The target is a bacteriocin immunity protein from Leuconostoc.

Target sequence: MNSQKQQLWDNMSVLVTDNTLSEMEKEILGIANKALRGGLDEEMIAIDLKHELSFLSSNQPLSKNMGPFLTELSRLYLDYDRRDNMSI

Starting antibody Fv, with the heavy chain (HC) and light chain (LC) each numbered sequentially: VH: QVQLVQSGAEVKKPGASVKVSCKASGYTFTDYYMNWVRQATGQGLEWMGWIDPDDGRTGYAQKFQGRVTMTRNTSISTAYMELSSLRSEDTAVYYCARLDFPVFRRFFGYWGQGTTVTVSS VL: QSVLTQPPSVSAAPGQKVTISCSGSSSNIGRFAVSWYQQLPGTAPKLLIYDNNKRASGIPDRFSGSKSGTSATLGITGLQTGDEADYYCGTRGPPSLASSVFGGGTKLTVL

Every structure and binding effect described here is computed rather than measured.

With LC P94Y in place, the binder's hold on the target is predicted to stay about the same. Neither proline nor tyrosine makes a lasting target contact from this spot in CDR-L3, which may be why the replacement matters so little. Elsewhere, HC D31 now rests against target R37 and HC Y32 hydrogen-bonds to the backbone of target G38, with no net benefit. The starting design remains the running best.

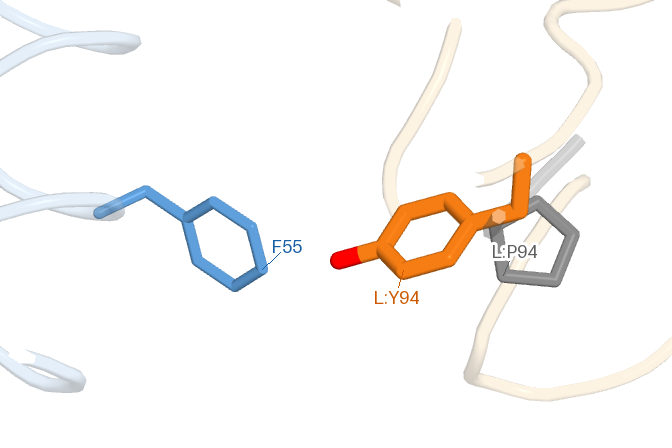
LC P94Y is shown with target F55, the old binder overlaid on the new pose, with the old side chain in gray, the new one in orange and the target in blue. Throughout, dashed lines are the polar contacts of just the one model drawn; the description keeps to bonds found in a majority of the models.

Relative to the running best, HC D54Y/LC R92L makes for a poorer predicted binder. Both original residues form salt bridges: D54 in CDR-H2 with target R37, and R92 in CDR-L3 with target E52. The mutant cannot be placed reliably on the target. Losing those complementary charges is a plausible cause, though the two replacements cannot be judged separately. Neither is kept.

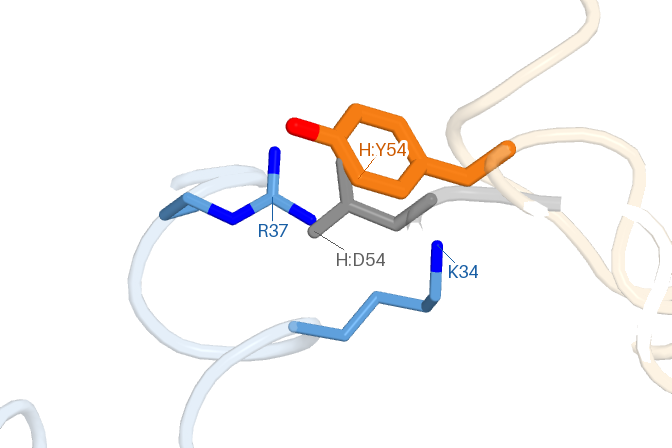
HC D54Y is shown with target K34 and R37.

The HC P102K/F104E mutant looks like a worse binder than the running best in the predictions, and its pose is uncertain. In the original CDR-H3, P102 only grazes target D48, while F104 nestles among target I28, I31, D48, L49 and E52. A glutamate there would give up hydrophobic packing and bring negative charge near acidic side chains. That makes F104E the likelier culprit, although P102K may contribute. Both are dropped.

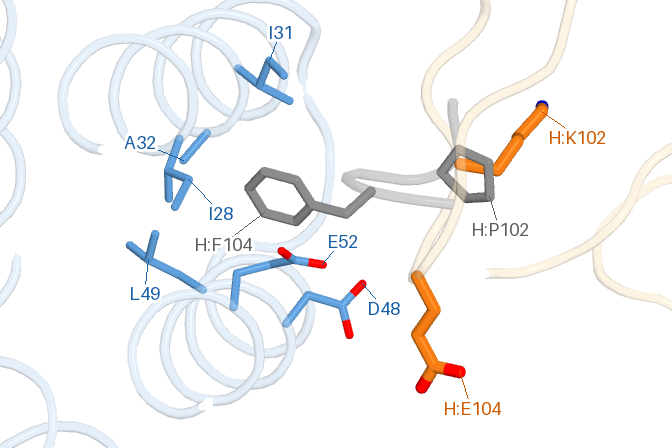
HC P102K/F104E is overlaid on the earlier pose, with target I28, I31, A32, D48, L49 and E52.

The bottom line on LC L97P is improved predicted binding. This CDR-L3 leucine lies against target M24, E27, I28 and I31 and makes a backbone hydrogen bond to E27. Proline keeps the packing with M24, E27 and I28 but gives up the rest, so the contacts alone do not explain the gain. Its ring restricts the backbone and may hold the loop in a useful shape. This mutant becomes the running best.

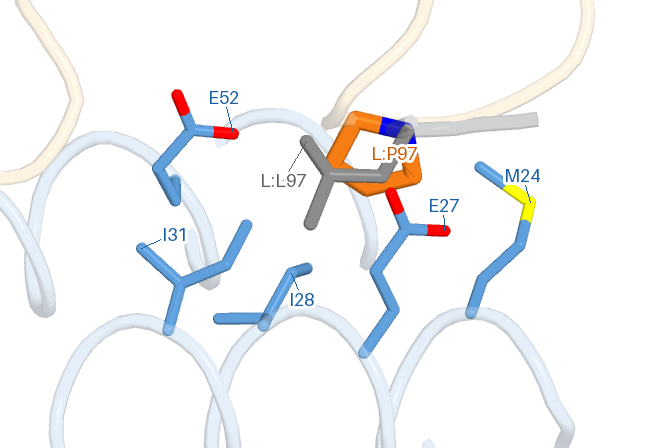
LC L97P is shown with target M24, E27, I28, I31 and E52.

For HC P102I/LC P95N, the computed consequence is that binding improves. In CDR-H3, P102 sits against target M44, whereas isoleucine lightly brushes target L40, M44 and D48. In CDR-L3, position 95 skims target M24 both before and after. Isoleucine may suit the greasy surface around L40 and M44, but such faint contacts offer no clear explanation, and neither replacement can claim the credit alone. Both are carried forward.

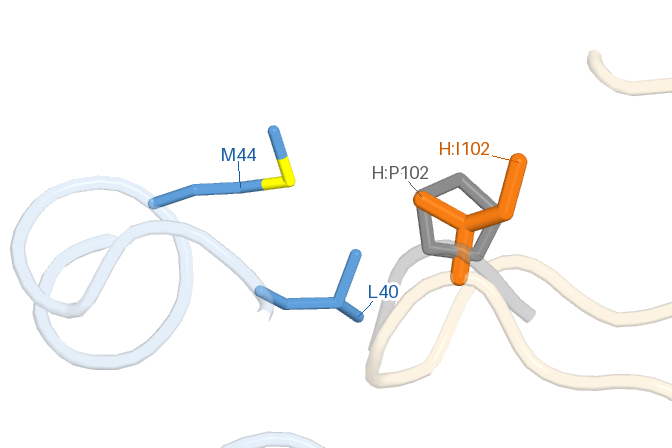
HC P102I is shown with target L40 and M44.

Should HC F101D be made, recognition of the target is expected to deteriorate. The CDR-H3 phenylalanine leans on target I31, while aspartate finds no consistent partner. A short, charged side chain is probably a poor substitute for an aromatic ring beside this nonpolar surface, since it covers less and prefers to stay in water. F101 stays.

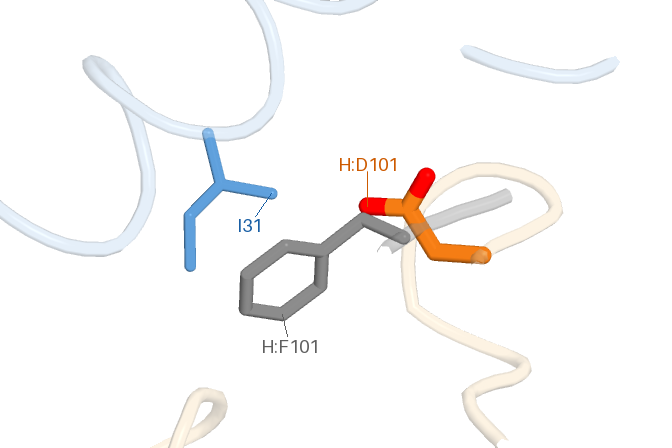
HC F101D is shown with target I31.

Provided LC S96D is present, the binder's hold is predicted to loosen. Serine at this CDR-L3 position touches target M24 and hydrogen-bonds to target E27. Aspartate loses both interactions and puts its negative charge close to that of E27, so repulsion is a likely cause. New contacts appear elsewhere: HC F104 with target A32, LC F32 with target F55, and a backbone hydrogen bond from LC R31 to target H51. They do not make up the difference, and the replacement is set aside.

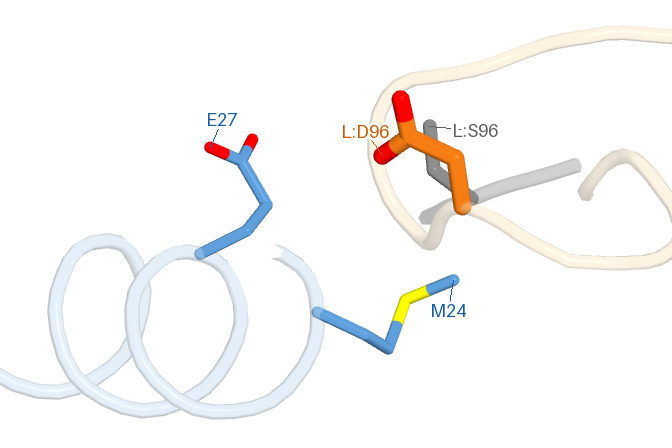
LC S96D is shown with target M24 and E27.

Compared with the running best, HC V103W makes the antibody a far poorer predicted binder. This CDR-H3 valine fits against target M44, I45 and D48. Tryptophan keeps those partners and reaches target L40, and LC F32 picks up target F55, but the neighboring HC F104 loses touch with target L49. The bulky ring may be disturbing how the loop sits, a reminder that touching more residues need not mean fitting better. Valine is retained.

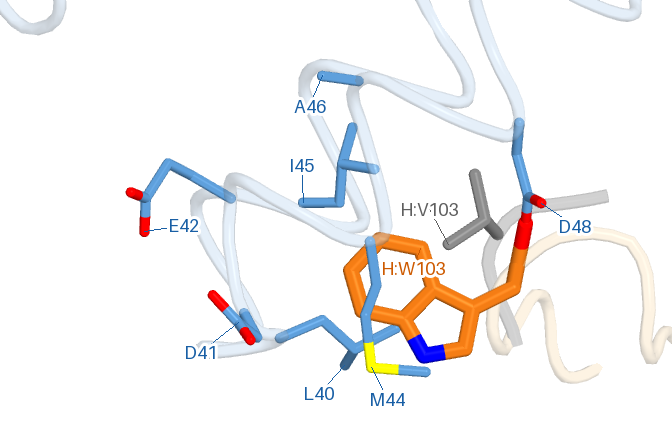
HC V103W is shown with target L40, D41, E42, M44, I45, A46 and D48.

The HC V103G mutant looks, as modelled, like a worse binder than the running best. Valine's firm packing gives way to glancing contacts with target I31, A35, L40, M44, I45 and D48. HC F104 gains a contact with target A32 and a backbone hydrogen bond to target D48, but glycine probably leaves space unfilled and the loop more flexible. Together with the tryptophan result, this suggests a site sized for a compact hydrophobic side chain. The running best is unchanged.

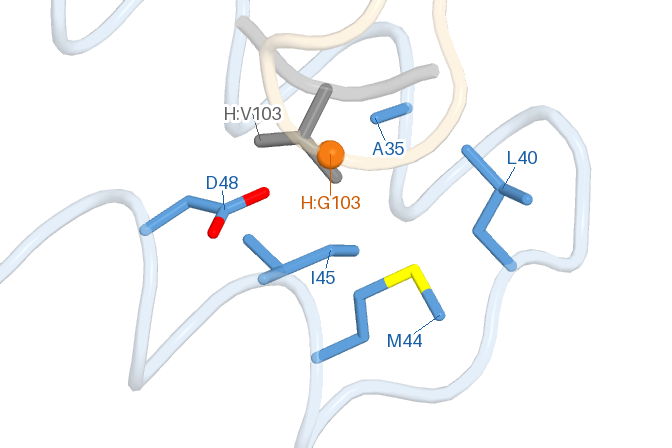
HC V103G is shown with target A35, L40, M44, I45 and D48.

The verdict on HC Y33N/LC A33Y is much poorer predicted binding. In CDR-H1, the tyrosine lies along target K34, and asparagine swaps that packing for a hydrogen bond. In CDR-L1, alanine has no stable target contact, and the incoming tyrosine only just reaches target D48 and D84, while adjacent LC F32 settles onto target F55. A hydrogen bond may be poor compensation for the HC ring, but the added LC bulk could also hurt. Neither replacement is kept.

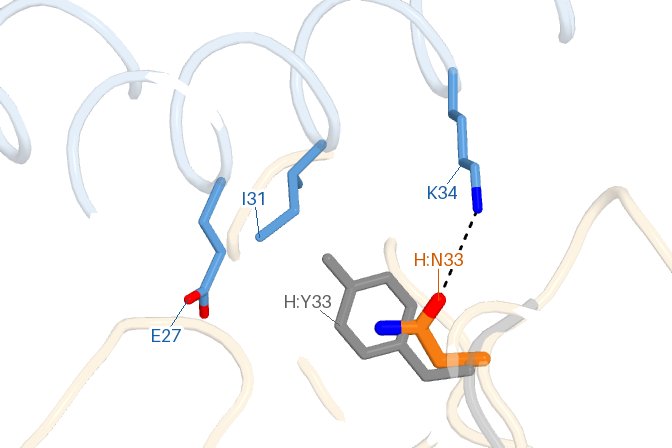
HC Y33N is shown with target E27, I31 and K34.

In the case of HC D31Y/V103K, computed binding worsens sharply. Position 31 in CDR-H1 goes from grazing target K34 to resting on target R37. In CDR-H3, lysine keeps valine's contact with target M44 but loses I45 and D48, and HC F104 shifts off target I28 and L49 while gaining A32. This fits the idea that position 103 needs a compact nonpolar residue to seat its neighbor, though D31Y is not tested alone. The pair is discarded.

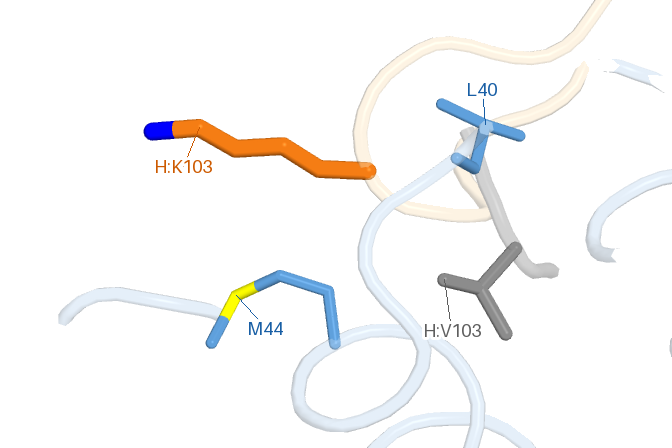
HC V103K is shown with target L40 and M44, the old binder overlaid on the new pose.

If HC R106L is made, recognition of the target is predicted to improve. Neither residue holds a steady target contact from this CDR-H3 position in these models, and HC F101 actually loses its packing against target I31, so the contacts do not account for the result. One possibility is that an uncharged residue better suits this largely hydrophobic loop. R106L joins the running best.

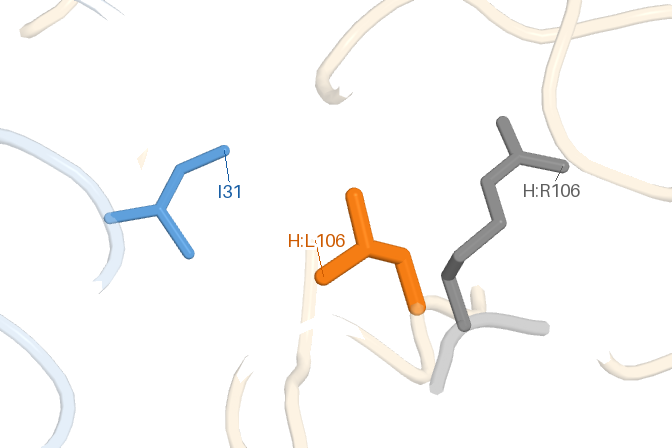
HC R106L is shown with target I31.

With HC F104K present, the binder's modelled hold loosens greatly. Lysine stays against target D48 and E52 and adds a hydrogen bond to target H51, but abandons the ring's hydrophobic partners, I28, I31 and L49. The effects spread: HC V103 moves from target M44 and I45 to A32 and E52, HC I102 settles on target L40, and LC A98 loses its backbone hydrogen bond to target E27. Even with acidic neighbors, this site appears to value nonpolar packing above complementary charge. F104 stays.

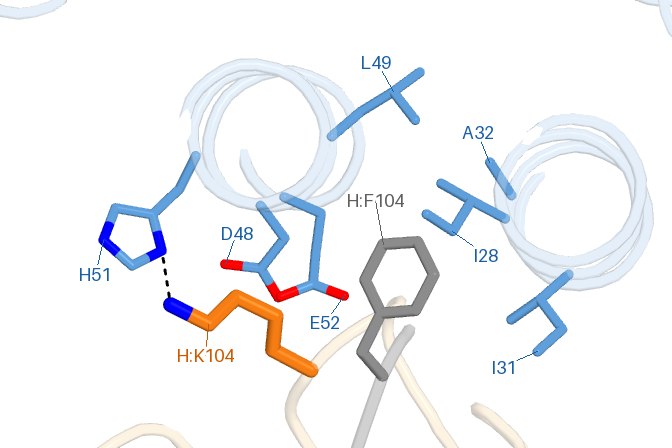
HC F104K is shown with target I28, I31, A32, D48, L49, H51 and E52.

Relative to the running best, HC Y33L/V103W gives a far poorer predicted binder. Tyrosine in CDR-H1 now spans target I31 and K34, while leucine holds only K34. Tryptophan in CDR-H3 keeps target M44 and D48 and adds L40 and D41, but loses I45. V103W is very damaging alone in an earlier background, so it could explain the drop, leaving leucine's share unclear. Neither goes forward.

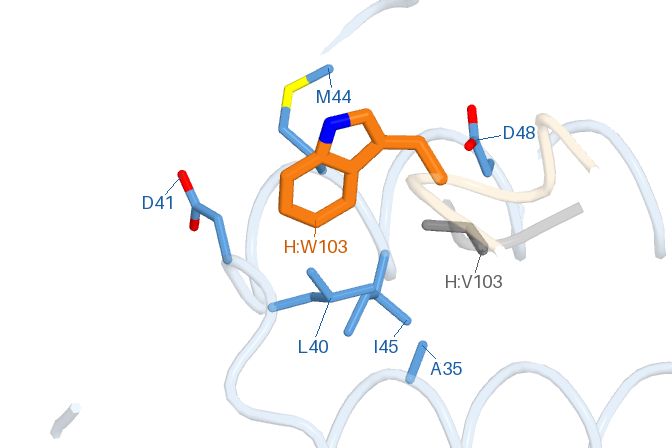
HC V103W is shown with target A35, L40, D41, M44, I45 and D48.

The LC S96R/A98L mutant looks like a better binder than the running best in the predictions. At CDR-L3 position 96, serine's hydrogen bond to target E27 becomes a salt bridge, with arginine also lying against that glutamate. Leucine at 98 preserves alanine's packing and backbone hydrogen bond with E27 and extends to target I31, which HC L106 now touches too. The charge pairing mirrors the setback with S96D, but the extra hydrophobic contact could matter as much. Both replacements enter the running best.

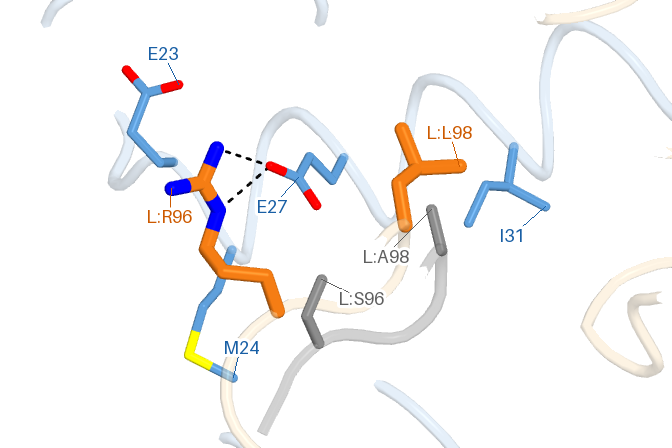
LC S96R/A98L is shown with target E23, M24, E27 and I31.

Should HC Y33E be made, recognition is expected to deteriorate severely. The tyrosine's packing against target I31 and K34 disappears, and glutamate ends up against the like-charged target E27. LC R96 loses its salt bridge and packing with E27, and LC P97 loses touch with it too. New hydrogen bonds from HC W50 to target E27 and from HC R57 to the backbone of target K26, which R57 also leans on, do not compensate. Ring loss and repulsion probably both contribute, and the replacement is rejected.

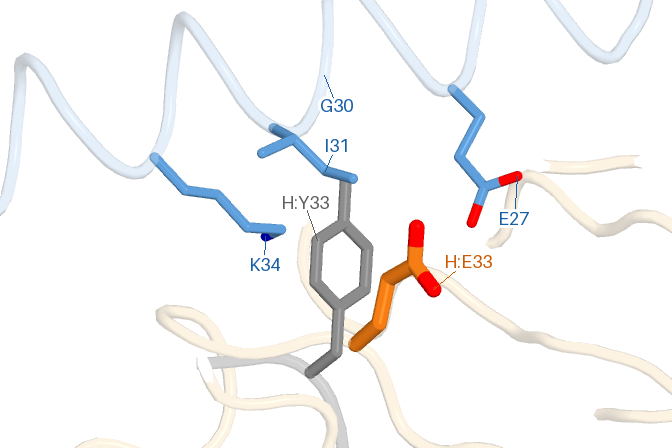
HC Y33E is shown with target E27, G30, I31 and K34.

The best design overall carries HC P102I/R106L and LC P95N/S96R/L97P/A98L. It is predicted to bind far better than the start, and its interface is modelled with confidence.

Its sequence is: VH: QVQLVQSGAEVKKPGASVKVSCKASGYTFTDYYMNWVRQATGQGLEWMGWIDPDDGRTGYAQKFQGRVTMTRNTSISTAYMELSSLRSEDTAVYYCARLDFIVFRLFFGYWGQGTTVTVSS VL: QSVLTQPPSVSAAPGQKVTISCSGSSSNIGRFAVSWYQQLPGTAPKLLIYDNNKRASGIPDRFSGSKSGTSATLGITGLQTGDEADYYCGTRGPNRPLSSVFGGGTKLTVL

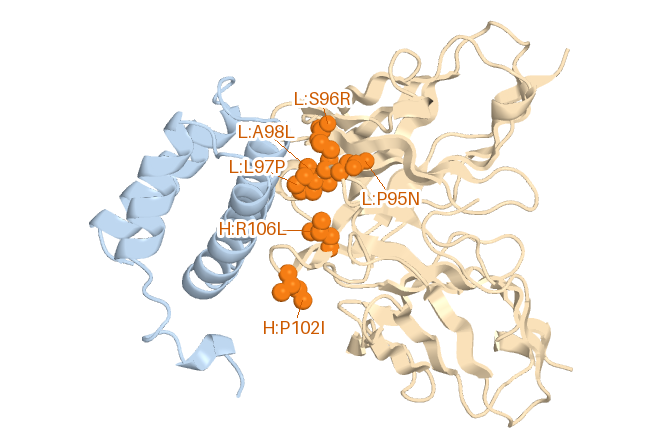
The final complex is shown with the target in pale blue, the binder in pale orange and the side chains that differ from the start as orange spheres.

The predictions favor a binder that covers this target's helices with well-fitted hydrophobic side chains. CDR-H3 supplies the core: an aromatic HC F104 against target I28, I31 and L49, and a compact HC V103 against target M44 and I45. Rings are also preferred at HC Y33, beside target I31 and K34, and at HC F101, which ends up against target K34 and A35. HC L106 and LC P97 each help, for less evident reasons, while the nonpolar HC I102 and LC L98 are supported only as members of pairs.

Around that core, the favored design matches charge with opposite charge. HC D52 meets target K34, HC D31 and D54 meet target R37, LC R92 meets target E52, and LC R96 meets target E27, though none of these salt bridges is tested in isolation. The predictions argue against acidic residues near target E27, charged replacements for the aromatic rings, either a bulky ring or glycine at HC 103, and giving up the HC D54 and LC R92 salt bridges together.